# Nanobody substitutions against a streptococcal GNAT acetyltransferase

The target is a GNAT domain acetyltransferase from Streptococcus.

Target sequence: MVTITFDKSQNRSVAHDMTTEIGECTFVAKGNVWTINHTFVDKAYGGQGIARQLVDKIADHARLEGIKLAATCPYVVNLFDKTSDFDDVLAD

Starting nanobody, numbered sequentially along the chain: QLQLVESGGGLVQAGGSLRLSCTASGSTFAMGWFRQGPGKEREFVAYIRVGDGQTYYADSVKGRFTISRDNAKNTLYLQMNSLKSEDTAVYYCAAASDRVKGYGVWGKGTRVTVSS

Predicted complex (target, then binder):
Amino acid sequence: MVTITFDKSQNRSVAHDMTTEIGECTFVAKGNVWTINHTFVDKAYGGQGIARQLVDKIADHARLEGIKLAATCPYVVNLFDKTSDFDDVLAD
Amino acid sequence: QLQLVESGGGLVQAGGSLRLSCTASGSTFAMGWFRQGPGKEREFVAYIRVGDGQTYYADSVKGRFTISRDNAKNTLYLQMNSLKSEDTAVYYCAAASDRVKGYGVWGKGTRVTVSS
């Protein structure tokens, strides 16, 4: 079972299969903006929506903390362009 | 200054339904529902963007909960159906007052208890 957790001390969300880390999504925090700069999922776990879940976890926490999101990671740049699901927290 | 007041919480049996309300005292860009269960972090439930009514839901509530808004009453609603014990929490209304600000205004919460 894959679980997604948020690790504020490391500025990332993390995917685990039991105790094994299999993916992450990281950001850089400056002011009230988190800029997502890296998304990785082990290829053995591809096609399961884990990359999206990693981004969702970061967005949930950004909402809770009054933070806006930006992206430089190509996966997330494309995701933010394709959907309105994050429009409440996208940075201008 | 913008204020948010929640109501509608209570005790309900699993499988039941409940509707929460949140009245805003002023203009908002986006409004959302969040919740905090016993011993858990506060978590996102759903949001609605005021201008066009765009909605988004956390996976844990998709298909069971519906967020909506009555613009004339400045009131946000959360219709909760097929309730589970895992939905037991204090539910908070929150708002982003404009496009450039995050969720900075929060209600005091309304308690929902789902009994098995």

All structures and outcomes here come from computational predictions assessed at the interface, not from measurements.

## Candidate 1

Binder Met31 has no consistent target contact, while Tyr103 lies against target Arg63, Asp88 and Val89 and hydrogen-bonds to Asp88. What do M31Q and Y103E do?

Result: The modelled interface deteriorates sharply, and no reliable pose emerges. Trading an aromatic ring for a carboxylate beside target Asp88 is the likelier cause, though this pair does not isolate it.

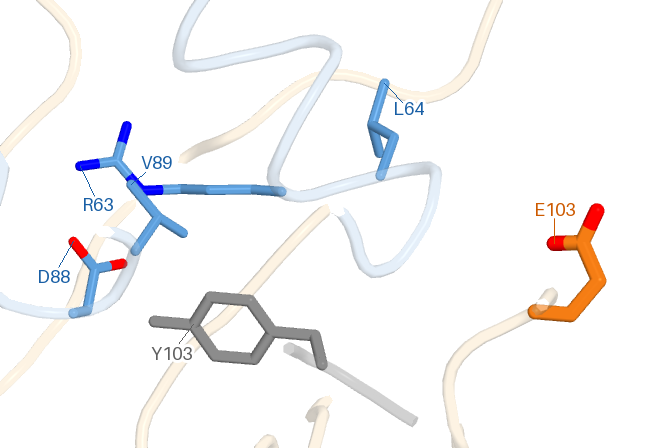
Y103E overlaid on the parent pose near target Arg63, Asp88 and Val89, with the old side chain gray, the new one orange and target residues blue. These views use one predicted model apiece and draw its polar contacts as dashes; the text follows the consensus of the predictions, so the two can differ.

## Candidate 2

Binder Arg49 forms a salt bridge with target Asp87, and binder Lys101 grazes target Lys68. What follows from R49L and K101H?

Result: The modelled interface deteriorates greatly, leaving the binder's placement uncertain. Leucine cannot pair with an acid, which may explain the loss.

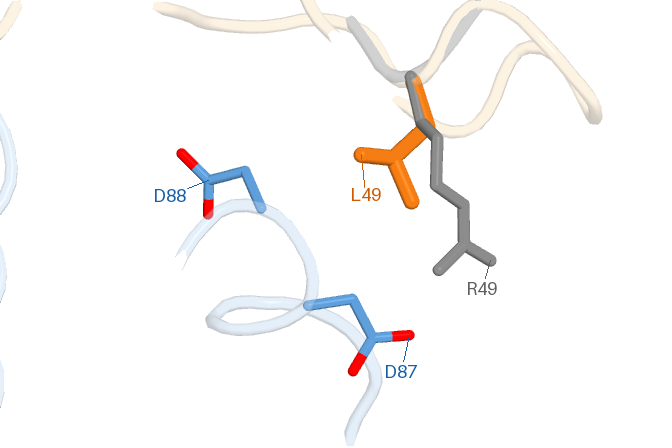
R49L overlaid on the parent pose near target Asp87 and Asp88.

## Candidate 3

Binder Gln54 hydrogen-bonds to target Ser84, while binder Tyr56 hydrogen-bonds to target Arg52 and rests on Asp85. How do Q54R and Y56N fare?

Result: The modelled interface improves greatly, and this becomes the parent sequence. Arg54 still touches target Ser84 and forms a salt bridge with Asp87, while Asn56 hydrogen-bonds to the backbone of target Asp85. Binder Arg49 exchanges its Asp87 salt bridge for a hydrogen bond to that residue's backbone. Added positive charge probably suits this acidic loop, but either substitution could contribute.

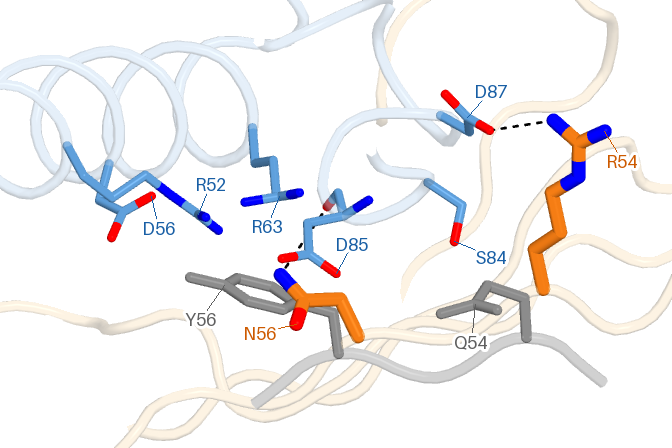
Q54R and Y56N with target Arg52, Ser84, Asp85 and Asp87.

## Candidate 4

Binder Arg49 and Asn56 hydrogen-bond to the target backbone at Asp87 and Asp85, respectively. What happens with R49Y and N56I?

Result: The modelled interface deteriorates severely, with no dependable pose. Isoleucine's side chain cannot hydrogen-bond and tyrosine lacks arginine's charge, so both may match the acidic loop poorly.

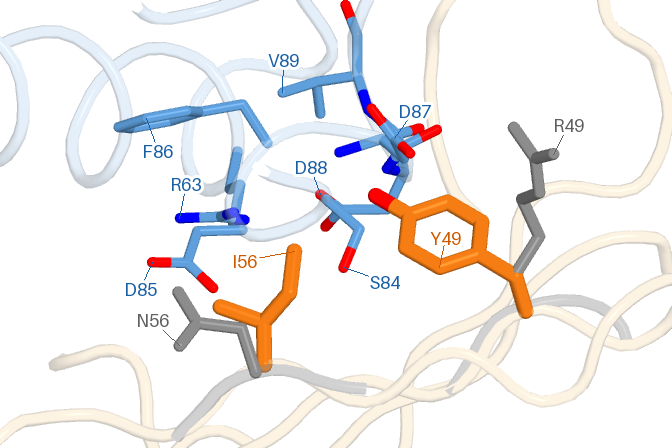
R49Y and N56I overlaid on the parent pose near target Asp85 and Asp87.

## Candidate 5

Binder Asn56 touches target Asp85 and bonds to its backbone. What does N56H do alone?

Result: The modelled interface improves, and His56 joins the parent sequence. It stays against target Asp85 but now hydrogen-bonds to the side chain. The compact polar ring seems to place a donor within good reach of the carboxylate.

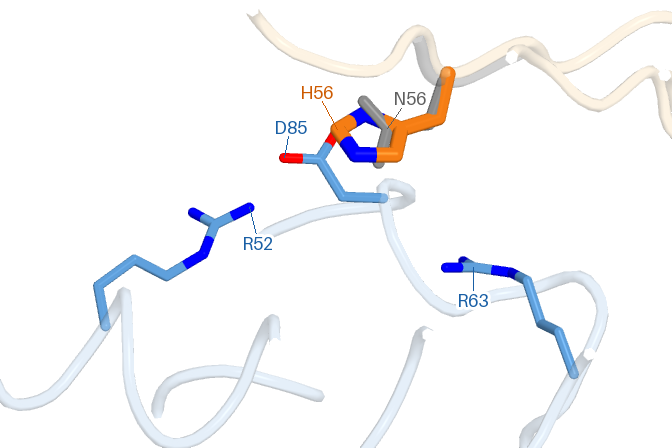
N56H with target Arg52, Arg63 and Asp85.

## Candidate 6

Binder Tyr103 still contacts target Arg63, Asp88 and Val89. What is the effect of Y103E by itself?

Result: This substitution alone makes the modelled interface deteriorate sharply, and the binder has no clear placement. Glutamate probably sacrifices both the ring's packing and its hydrogen bond, while repelling target Asp88.

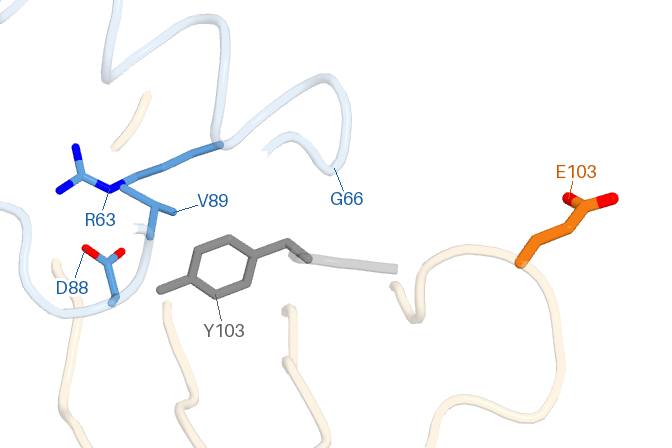
Y103E overlaid on the parent pose near target Arg63, Asp88 and Val89.

## Candidate 7

Binder Tyr47 rests on target Asp85 and Asp88 and hydrogen-bonds to the backbone of Ser84 and Asp87. Binder Lys101 brushes target Asn32 and Lys68. What do Y47N and K101Q change?

Result: The modelled interface deteriorates greatly, and the pose is unresolved. Asparagine may be too small to cover the loop as the ring does, though losing the lysine's charge could also matter.

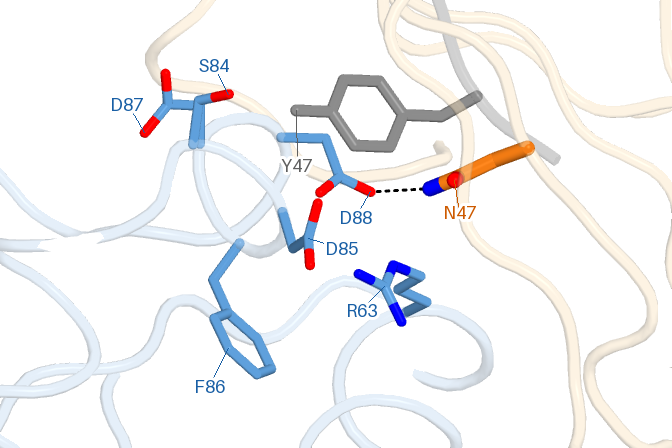
Y47N with target Ser84, Asp85, Asp87 and Asp88.

## Candidate 8

Binder Arg49 bonds to the backbone of target Asp87, and binder Arg99 uses its own backbone to bond to target Lys68. How do R49K and R99T fare?

Result: A large deterioration of the modelled interface follows, without a trustworthy pose. Lysine keeps the charge but may miss bonds made by arginine's broad tip, while threonine removes a charge and may alter the local backbone. These effects cannot be separated here.

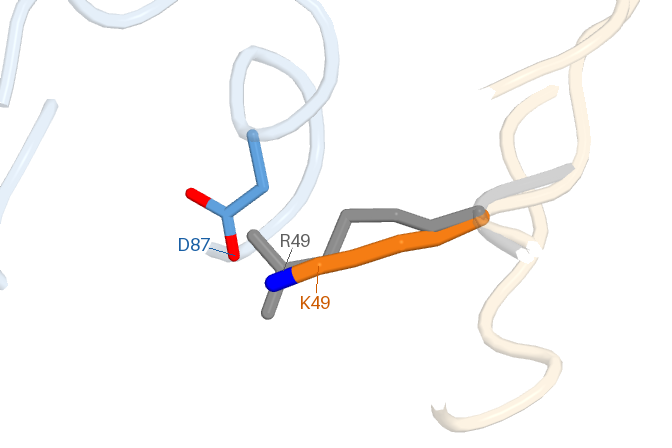
R49K overlaid on the parent pose near target Asp87.

## Candidate 9

Binder Phe29 lies against target Asp88, while binder Lys101 only skims target Asn32 and Lys68. What comes of F29Y and K101W?

Result: The modelled interface deteriorates steeply, and no placement is convincing. The added hydroxyl or the bulky tryptophan might crowd its surroundings, but the contacts do not settle the cause.

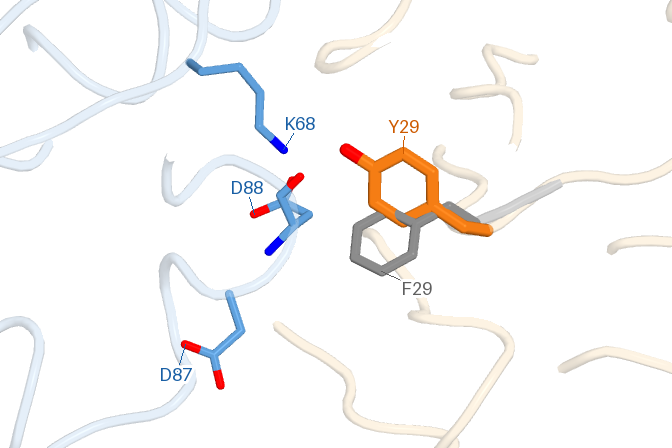
F29Y overlaid on the parent pose near target Lys68, Asp87 and Asp88.

## Candidate 10

Binder His56 hydrogen-bonds to target Asp85, and binder Tyr103 covers target Arg63, Asp88 and Val89. What happens with H56Y and Y103R?

Result: The modelled interface deteriorates greatly, and the binder adopts a different pose. Arg103 forms a salt bridge with target Asp87, bonds to the backbone of target Phe80 and touches Leu90, while binder Tyr56 has no lasting contact. Since the starting pose accommodates Tyr56, the arginine is the likelier reason for the shift.

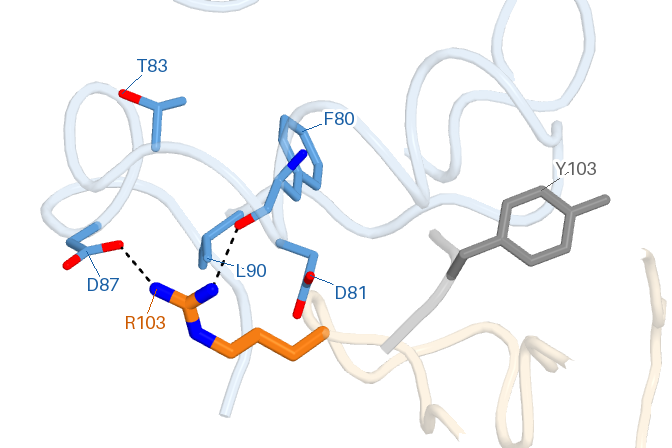
Y103R near target Phe80, Asp87 and Leu90, with the parent binder overlaid on the new pose.

## Candidate 11

Binder Tyr47 and Arg49 both bond to the backbone of target Asp87, and Tyr47 also meets target Ser84, Asp85 and Asp88. What do Y47T and R49H do?

Result: The modelled interface deteriorates severely, with no reliable arrangement of the partners. Both new side chains are shorter and plausibly fail to reach the loop.

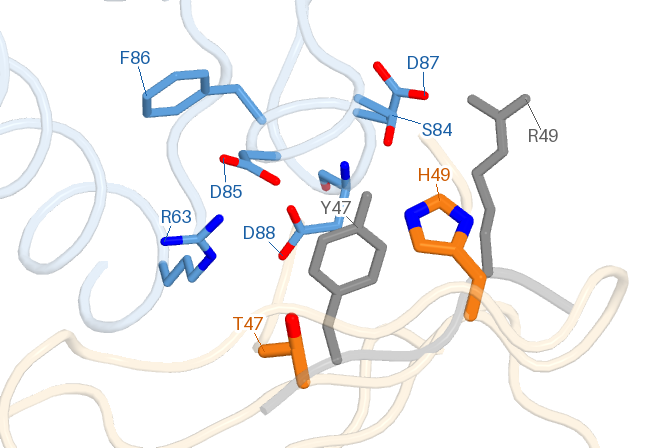
Y47T and R49H with target Ser84, Asp85, Asp87 and Asp88.

## Candidate 12

Binder Tyr47 hydrogen-bonds to the target backbone at Ser84 and Asp87, while binder Val100 lightly touches target Asn32 and Lys68. What follows from Y47F and V100S?

Result: The modelled interface improves, and both substitutions enter the parent sequence. Phe47 loses those hydrogen bonds, stays against target Asp85 and Asp88, and gains contact with target Arg63. Ser100 remains as peripheral as valine. The ring therefore appears to matter more than its hydroxyl, although the gain could come from either substitution.

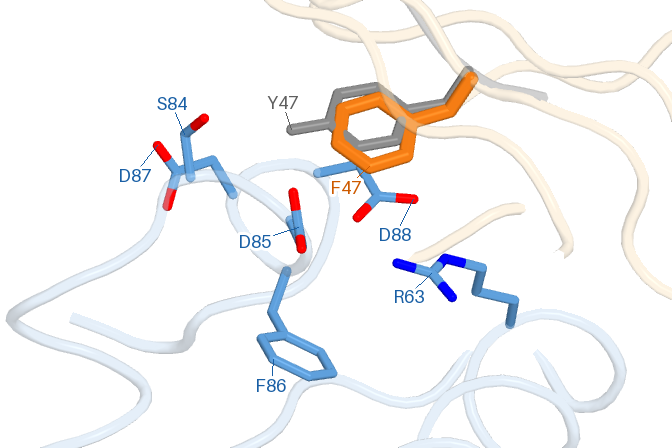
Y47F with target Arg63, Ser84, Asp85, Asp87 and Asp88.

## Candidate 13

Binder Phe29 rests on target Asp88. How does F29N fare?

Result: The modelled interface deteriorates sharply. Asn29 makes no consistent target contact, binder Arg49 loses its bond to the backbone of target Asp87, and binder Asp52 comes close to that same acid. The phenyl ring may help hold neighbouring binder residues in position.

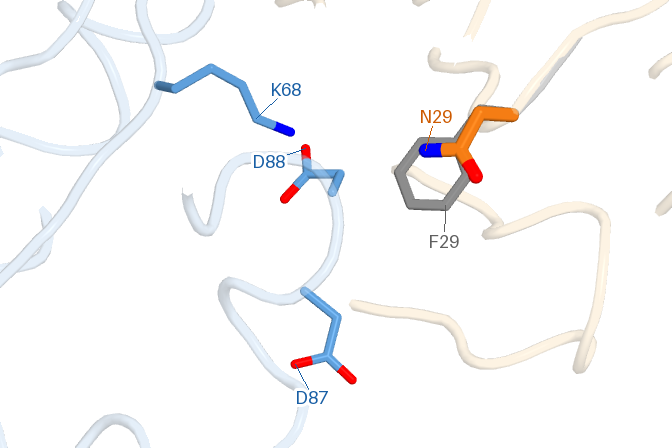
F29N with target Lys68, Asp87 and Asp88.

## Candidate 14

Binder Phe29 contacts target Asp88, and binder Ser100 grazes target Asn32 and Lys68. What is the effect of F29E and S100D?

Result: The modelled interface deteriorates greatly, and the pose becomes uncertain. The likely costs are the missing ring and added negative charge near an acidic loop.

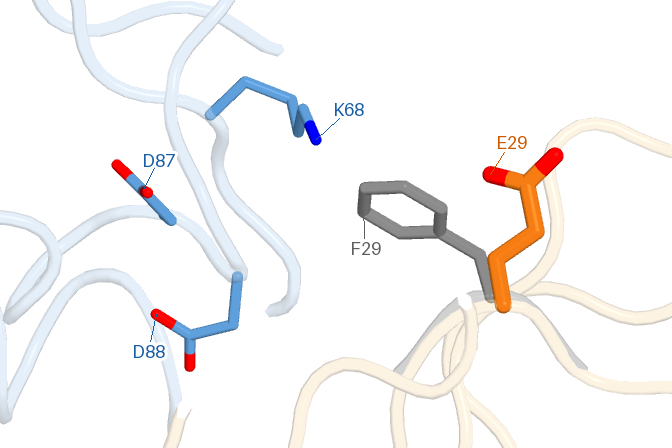
F29E overlaid on the parent pose near target Lys68, Asp87 and Asp88.

## Candidate 15

Binder Phe47 sits against target Arg63, Asp85 and Asp88, while binder Lys101 brushes target Lys68. What do F47N and K101R change?

Result: The modelled interface shows a large deterioration, with no dependable placement. Unlike in candidate 7, position 101 stays positive, which points toward loss of the ring as the shared problem.

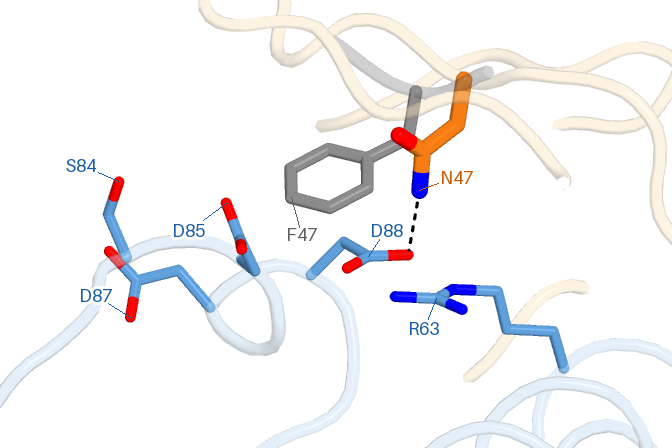
F47N with target Arg63, Asp85 and Asp88.

## Candidate 16

Binder Arg54 touches target Ser84 and forms a salt bridge with Asp87. What happens with R54E?

Result: The modelled interface deteriorates steeply, leaving no credible pose. Reversing the charge probably turns attraction to target Asp87 into repulsion, consistent with a role for Arg54 in candidate 3.

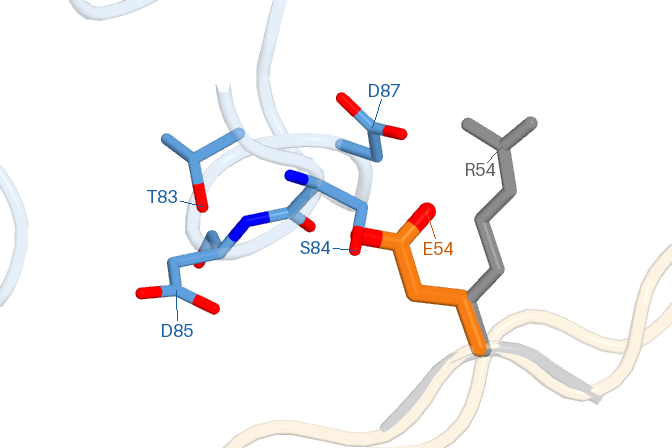
R54E overlaid on the parent pose near target Ser84, Asp85 and Asp87.

## Candidate 17

Binder Phe47 contacts target Arg63, Asp85 and Asp88. Binder Arg99 bonds through its backbone to target Lys68 and forms a salt bridge with target Asp92. How do F47K and R99N fare?

Result: The modelled interface deteriorates severely, and the binder cannot be placed reliably. Despite the nearby acids, lysine may be a poor replacement for a flat ring beside target Arg63. Asn99 also cannot keep the salt bridge.

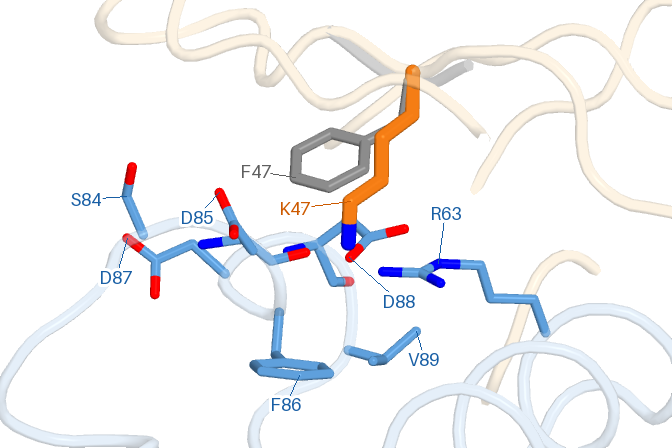
F47K overlaid on the parent pose near target Arg63, Asp85 and Asp88.

## Candidate 18

Binder His56 lies against target Asp85 and hydrogen-bonds to it. What does H56R do?

Result: The modelled interface deteriorates greatly. Binder Arg56 forms salt bridges with target Asp56 and Asp60 but also approaches target Arg52 and Arg63. At target Asp87, binder Arg54 loses its salt bridge, and binder Arg49 trades its backbone bond for one. Repulsion and disturbed loop contacts probably outweigh the new pairings.

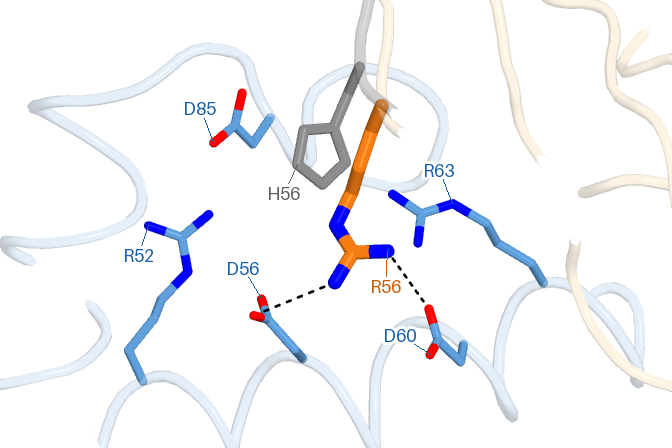
H56R with target Arg52, Asp56, Asp60, Arg63 and Asp85.

## What the predictions favor

The best design is candidate 12, which differs from the start by Y47F, Q54R, Y56H and V100S. Its modelled interface is greatly improved and is predicted with confidence.

Final sequence: QLQLVESGGGLVQAGGSLRLSCTASGSTFAMGWFRQGPGKEREFVAFIRVGDGRTHYADSVKGRFTISRDNAKNTLYLQMNSLKSEDTAVYYCAAASDRSKGYGVWGKGTRVTVSS

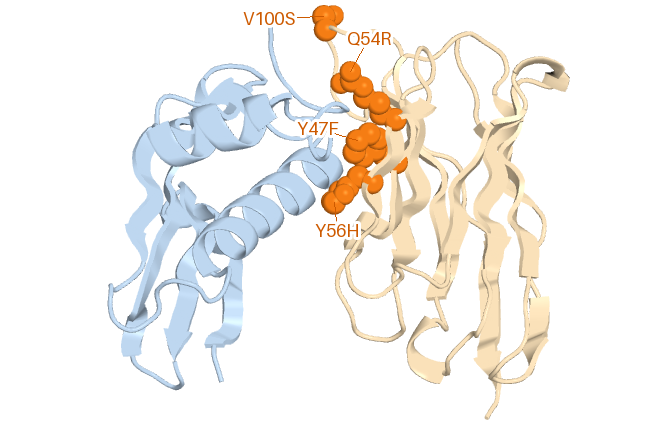
The final complex, with the target pale blue, the binder pale orange and side chains that differ from the start as orange spheres.

The predictions favor aromatic rings around target Asp88, supplied by binder Phe29, Phe47 and Tyr103. Single substitutions support the need for Phe29 and Tyr103, while the case for a ring at 47 rests on paired changes. Along the same acidic loop, the models favor binder Arg49 and Arg54 at target Asp87, and a compact donor, His56, at target Asp85. Binder Arg99 adds contacts with target Lys68 and Asp92, though neither it nor Arg49 is varied alone.

Binder Phe34, Arg42, Phe44 and Trp106 cover the target helix at Arg63 and Leu64, and their tolerance for change is untested.

The predictions argue against acidic side chains facing the aspartate-rich loop, and against small polar or charged replacements for the rings. Positive charge is favored only where it fits: arginine suits binder position 54, but at 56 it runs close to the target's own arginines.